# A minibinder at the strand edge of lipoyl synthase

The target is the radical SAM core domain of mitochondrial lipoyl synthase from Medicago truncatula, and the binder is a 65-residue minibinder.

Target sequence: ETGTATATIMILGDTCTRGCRFCNVKTSRTPPPPDPDEPTNVAEAIASWGLDYVVITSVGRDDLPDQGSSHFTETVQKLKILKPSILIEALVPDFRGNAECVEKVSKSGLDVFAHNIETVEELQSAVRDHRANFNQSLDVLRMAKDYAPAGTLTKTSIMLGCGETPDQIVKTMEKVRAAGVDVMTFGQYMRPSKRHMPVSEYITPEAFEKYQTLGMEMGFR

Starting binder sequence: FEVRIRVEDDPDPDYYRVEVTVIVRNRRGERLEERARQRVRKGLFEYQVPLRIDGIFVIVTYRIN

Structure prediction before any mutation:
Amino acid sequence: ETGTATATIMILGDTCTRGCRFCNVKTSRTPPPPDPDEPTNVAEAIASWGLDYVVITSVGRDDLPDQGSSHFTETVQKLKILKPSILIEALVPDFRGNAECVEKVSKSGLDVFAHNIETVEELQSAVRDHRANFNQSLDVLRMAKDYAPAGTLTKTSIMLGCGETPDQIVKTMEKVRAAGVDVMTFGQYMRPSKRHMPVSEYITPEAFEKYQTLGMEMGFR
Amino acid sequence: FEVRIRVEDDPDPDYYRVEVTVIVRNRRGERLEERARQRVRKGLFEYQVPLRIDGIFVIVTYRIN
């Protein structure tokens, strides 16, 4: 019963400033202030746990002037100092498209810059918080690819079953690849509670395999 | 960092009962063991469970079968 598992470390609290229709995270316009000791505590803990790969992410922090980018950067930097061999994925918010935030995190020493677009272009307003934007998210990923050292991967993900059509999925995949994104993953949307968006469709394993094959043809890794 | 997954059938045939155990050593060499239980729908590619380990908020993503 030991299996393959991955660890995602949540920084900047458990309360998000955004209210996406798919998300079960607590929402507040006034989350607690960041803990200045958190980057050190997280880096030391992860380094002691013997992980070879870790995902570091946060809730949305639009209340912060830098959207939490310094916090991400400090955490990645400290962890790489403590365990230089670790592979780090930073799963980041859109930073409101701010180039300085994207550059700082991209150059922090991370191995994968990840930012999720969550759904196809056509369903963005129906699924994501109104402050989120498809083109802004792709600009973040494009900037990250441009700013990051050679060898750094960019990654995004979408949830399927939100009402999209196969043509919308393929068109979105094409736009994501055109932004230079290296990795695209697909998941099934599962309704966290009755007050969240209903599931429109449960996607078959065959459909997931078809999108995977098409993605490889487009050049995704 | 060690993850153990125990899976049992739920009375509802569409669901599993899952216990996820995470075992780590902290900075002082102490062995920490944290457990979380959840009820999940069968048939998903992967599952997620939140835990707090040594004060750190961790989401463990795992697969069944």

The site combines a strand, T6 to M10, with a helix bearing N41, V42, E44, A45, S48 and W49. A further patch includes M190, P205 and F208. The binder's fifth strand pairs with the target strand, with backbone hydrogen bonds from binder F57, I59 and T61 to target M10, T8 and T6, respectively. Several nonpolar binder side chains gather around target W49.

All structures and binding effects described here are computed, not measured. Each trial alters the running best, which at first is the starting design.

## Beside target W49

Trial 1 introduces V24D into the binder's second strand, and binding is predicted to weaken. V24 rests against the indole ring of target W49, whereas the aspartate variant cannot be placed on the target with confidence. A likely reason is the cost of stripping water from a carboxylate next to a largely nonpolar ring. Valine stays.

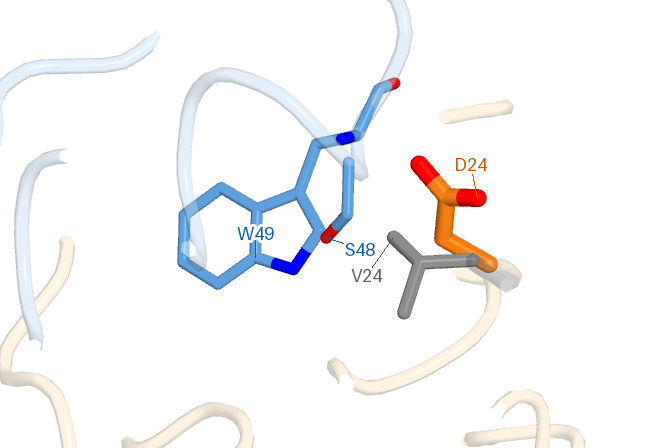
Binder V24D beside target S48 and W49, with the old side chain in gray, the new one in orange and target residues in blue. Only one of the repeated predictions is pictured each time, with dashes for its possible hydrogen bonds; the discussion ignores those that don't recur across predictions.

## The paired strands

If F57M is made, as in trial 2, predicted binding is comparable to that of the running best. Methionine keeps both the backbone hydrogen bond and the packing with target M10. It gives up phenylalanine's contact with target D14, while binder I59 gains one with M10. The loss and gain may offset each other, and the change is not kept.

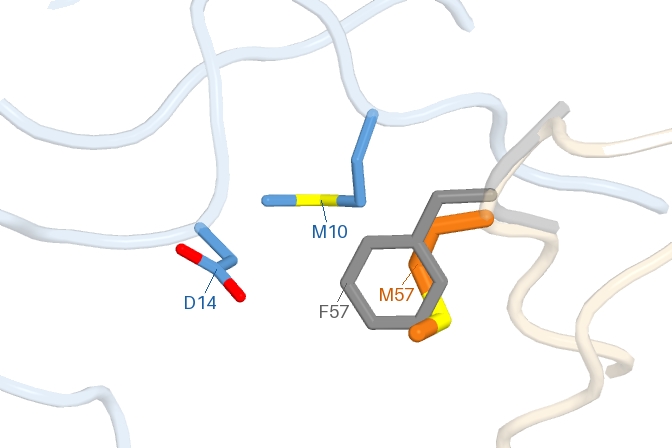
Binder F57M with target M10 and D14.

According to the prediction, T61N in trial 3 leaves the binder no better or worse at holding the target. Asparagine preserves the backbone bond to target T6 and adds hydrogen bonds to T6 and T8. Such bonds often merely replace bonds to water, which may be why they bring no benefit here. Threonine stays.

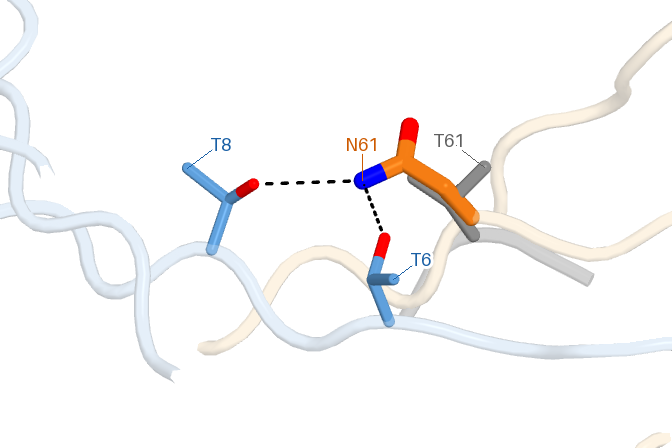
Binder T61N with target T6 and T8.

## The chain ends and the rim

Trial 4 makes F1M at the binder's amino terminus, and the modelled interface is better than that of the running best. Like phenylalanine, methionine lies against target W49 and L51 and forms a backbone hydrogen bond with W49, although the contact with target A7 is absent in this model. The contacts alone do not explain the gain; perhaps a flexible side chain fits more easily than a rigid ring. F1M is carried forward.

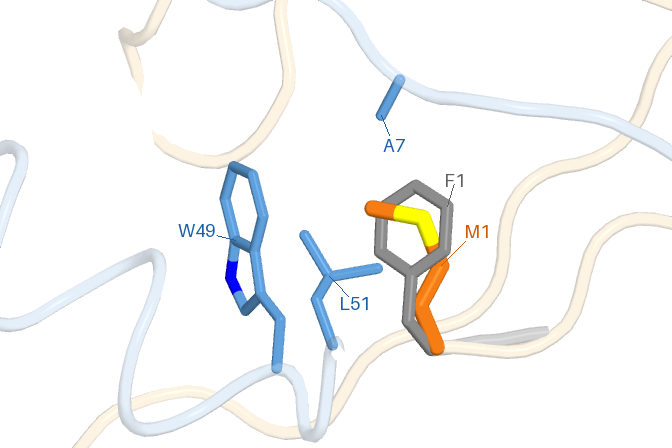
Binder F1M with target A7, W49 and L51.

The R52E variant of trial 5 is predicted to bind about as well as the running best. R52, in the binder's fourth strand, only grazes target D14, and glutamate has no persistent target contact. Tolerance of a charge reversal suggests that this position contributes little. Arginine stays.

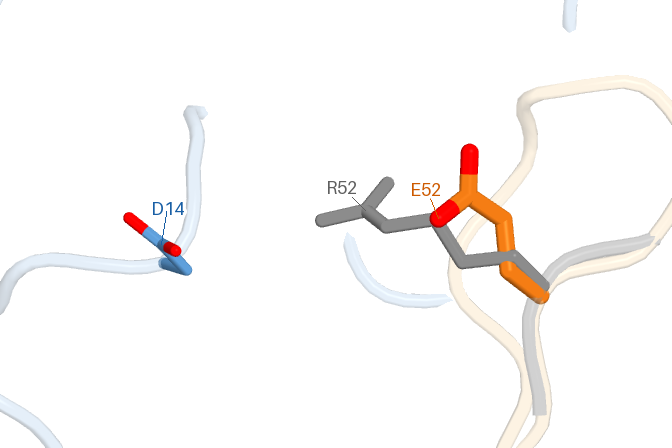
Binder R52E with target D14.

If R63N is introduced near the binder's carboxyl terminus, as in trial 6, binding is expected to stay about the same. A glancing contact with target T4 becomes a backbone hydrogen bond, and elsewhere binder F45 settles against target P205 and F208. The extra contacts yield no evident advantage, and the change is set aside.

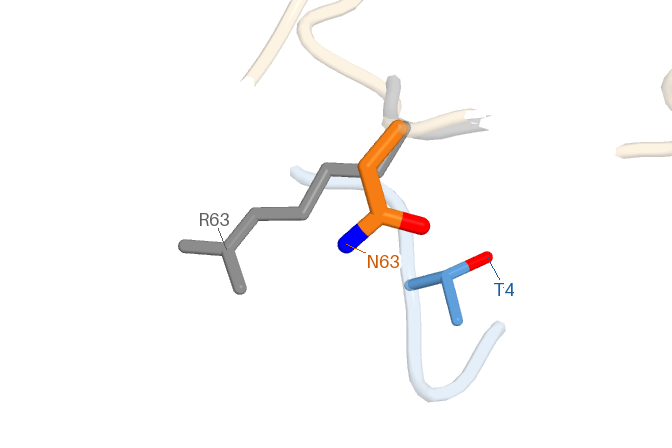
Binder R63N with target T4.

## The fifth strand and an outlying loop

When F45P and F57R are made together in trial 7, predicted binding is better. Neither phenylalanine nor proline at binder loop position 45 holds a steady target contact in this comparison. R57 retains the backbone bond to target M10 and the packing against M10 and D14, and adds a hydrogen bond to the backbone of target G13.

Arginine plausibly suits this spot because its hydrocarbon stem can pack while its positive tip donates hydrogen bonds near an acidic residue. Proline may also stiffen its loop, however, so neither change can take the credit alone. Both are carried forward.

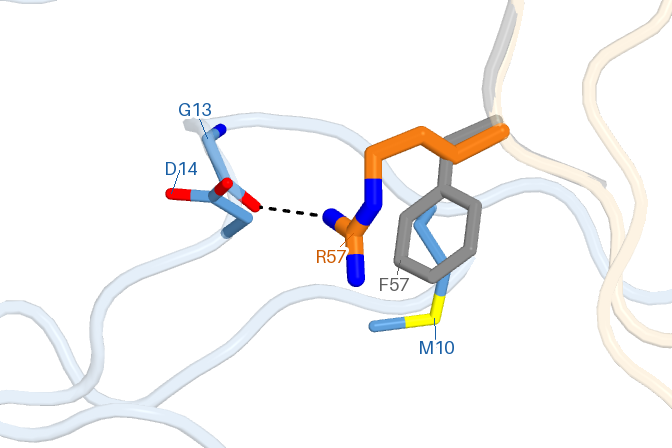
Binder F57R with target M10, G13 and D14.

In trial 8, the prediction is that I56F makes the binder better at holding the target. In the running best, this fifth-strand isoleucine touches target V42 and W49. Phenylalanine keeps both and also reaches N41 and A45. Its broad ring covers more of the helix face, which appears to outweigh the contacts lost between binder V58 and target I9 and between binder I59 and target M10. I56F is carried forward.

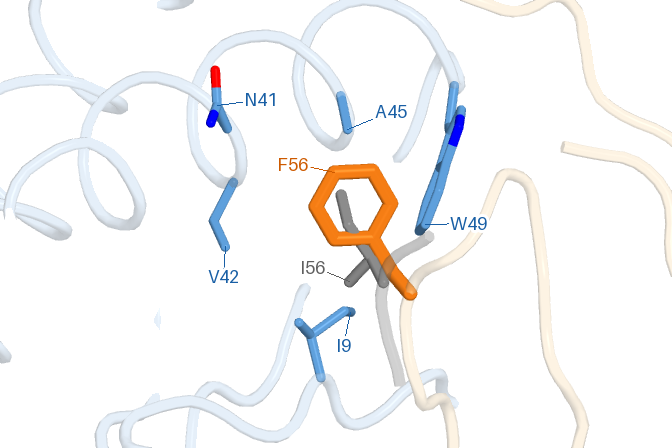
Binder I56F with target I9, N41, V42, A45 and W49.

## The patch at target P205 and F208

With P45D in trial 9, the modelled interface is worse than that of the running best. Binder P45 by now rests on target F208, whereas aspartate finds no lasting partner. A new contact between binder R41 and target M190 does not compensate. The charge may be ill suited to an aromatic neighbour, or the loop may miss proline's rigidity. Proline stays.

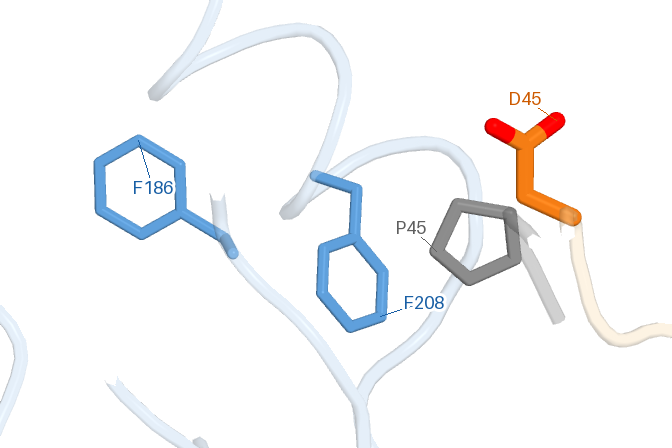
Binder P45D with target F186 and F208.

The G43M variant of trial 10 is predicted to be a far weaker binder than the running best. G43, in the same loop, just brushes target P205, and with methionine no reliable binding arrangement emerges. There may be no room for a side chain, or the loop may need backbone angles that only glycine adopts easily. Glycine stays.

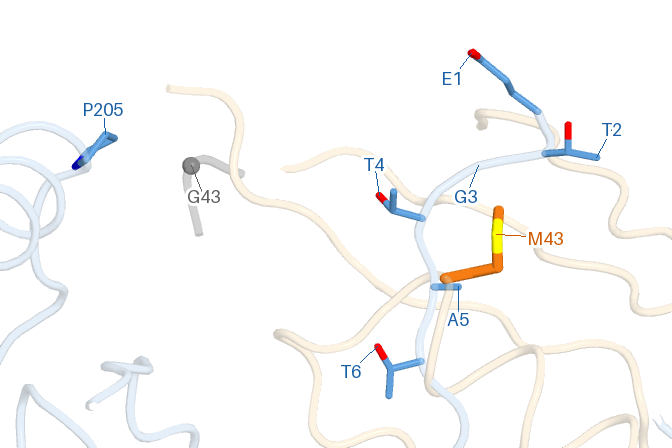
The G43M variant laid onto the earlier design's pose, with target E1, T2, G3, T4, A5, T6 and P205.

## Across the target's strand and helix

If T61Y is introduced, as in trial 11, binding is expected to weaken. Tyrosine keeps the backbone bond to target T6 and adds packing against T8, so the contacts do not account for the decline. Since asparagine is tolerated here, the position may prefer a small side chain. The change is dropped.

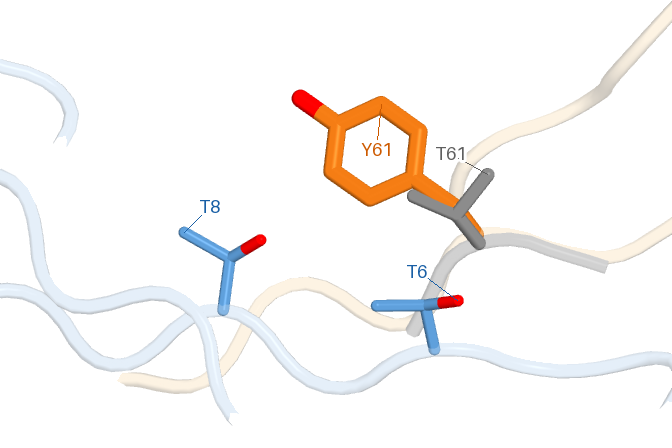
Binder T61Y with target T6 and T8.

When D54P and F56L are made in trial 12, predicted binding is poorer. Binder loop residue 54 loses its faint contact with target W49. L56 still touches target V42 and W49 but no longer N41 or A45. Elsewhere, binder I59 regains target M10, and binder V58 loses a contact with target A7. Reduced coverage of the helix would agree with trial 8, but proline could also strain the loop. Neither change is kept.

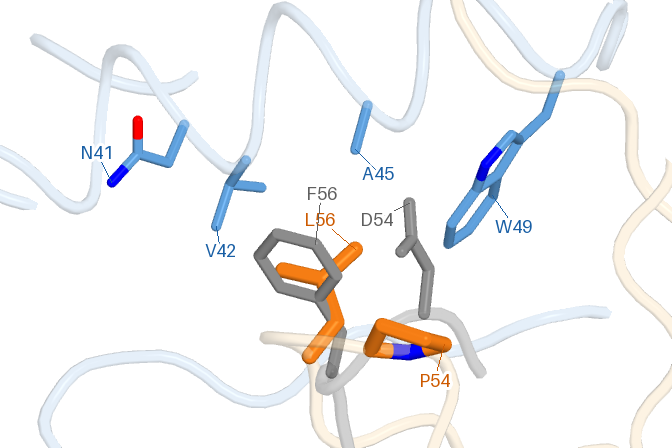
Binder F56L and D54P with target N41, V42, A45 and W49.

According to the prediction, E2D and R25W in trial 13 leave the binder's hold on the target about the same. In the first strand, E2 has no stable target contact and D2 only skims target T2. In the second, R25 has a backbone hydrogen bond to target S48, while W25 lightly touches S48 and W49. The new ring seems too peripheral to add useful packing, and the pair is set aside.

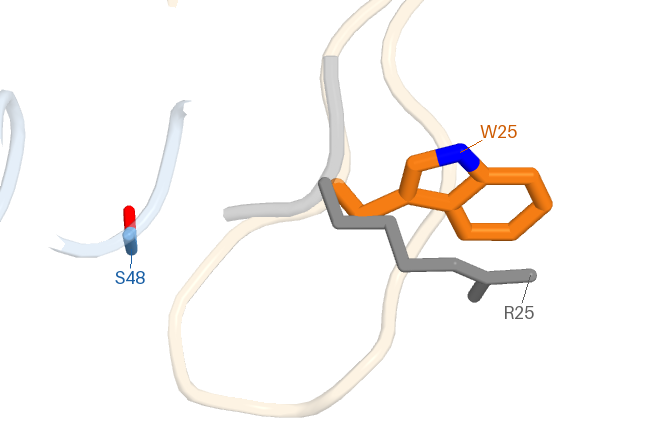
Binder R25W with target S48.

For P45L with R57P in trial 14, the computed interface is worse than that of the running best. Leucine preserves the contact with target F208. P57 keeps its packing and a backbone bond with target M10 but loses G13 and D14. Binder R41 gains target M190 and binder D54 packs more closely against target W49, without making up the difference. The loss of arginine's reach and proline's poor fit in strands are plausible causes, though leucine may share responsibility. Both changes are dropped.

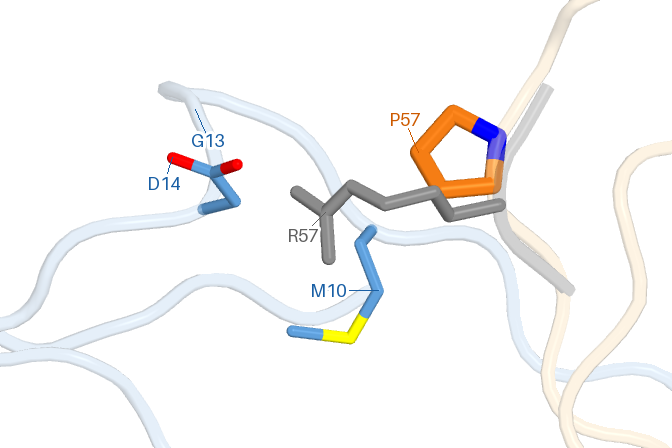
Binder R57P with target M10, G13 and D14.

The Y62E variant of trial 15 is predicted to bind more weakly than the running best. Both residues make only marginal contact with target T4 and A5, but binder V58 loses its packing against target A7. The effect may be indirect, with tyrosine supporting the fifth strand better than glutamate does. Tyrosine stays.

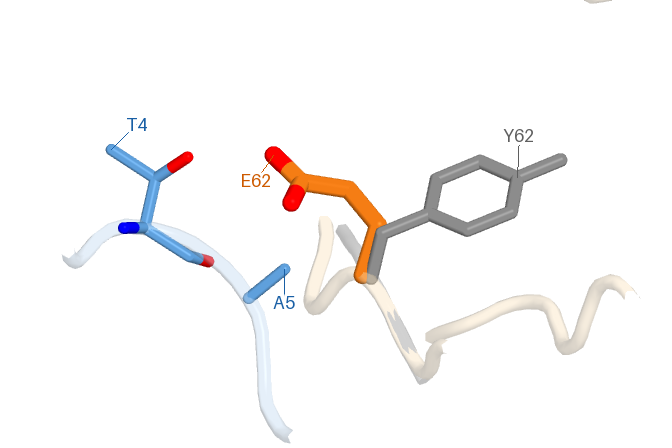
Binder Y62E with target T4 and A5.

## The interface as a whole

The best design overall is that of trial 8, carrying F1M, F45P, I56F and F57R. Its interface is modelled with confidence, and its predicted binding is far better than that of the starting design.

Final binder sequence: MEVRIRVEDDPDPDYYRVEVTVIVRNRRGERLEERARQRVRKGLPEYQVPLRIDGFRVIVTYRIN

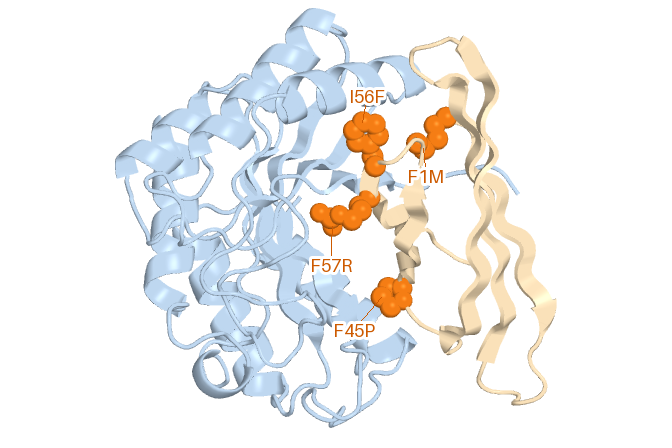
The whole final complex, with the target in pale blue, the binder in pale orange and side chains that differ from the start as orange spheres.

The predictions favor a binder that pairs its backbone at positions 57, 59 and 61 with target M10, T8 and T6, and surrounds target W49 with nonpolar side chains at 1, 24, 53, 56 and 58. They prefer flexible methionine at 1 and, at 56, an aromatic ring broad enough to span the helix face. They also favor arginine at 57, reaching target G13 and D14, together with proline at 45 near target F208, although these two are gained only as a pair.

The same predictions argue for keeping glycine at binder position 43, a small polar residue at 61 and tyrosine at 62. They disfavor acidic side chains at 24, 45 and 62 and, less certainly, proline at 54 or 57. Extra contacts at the rim do not by themselves improve predicted binding.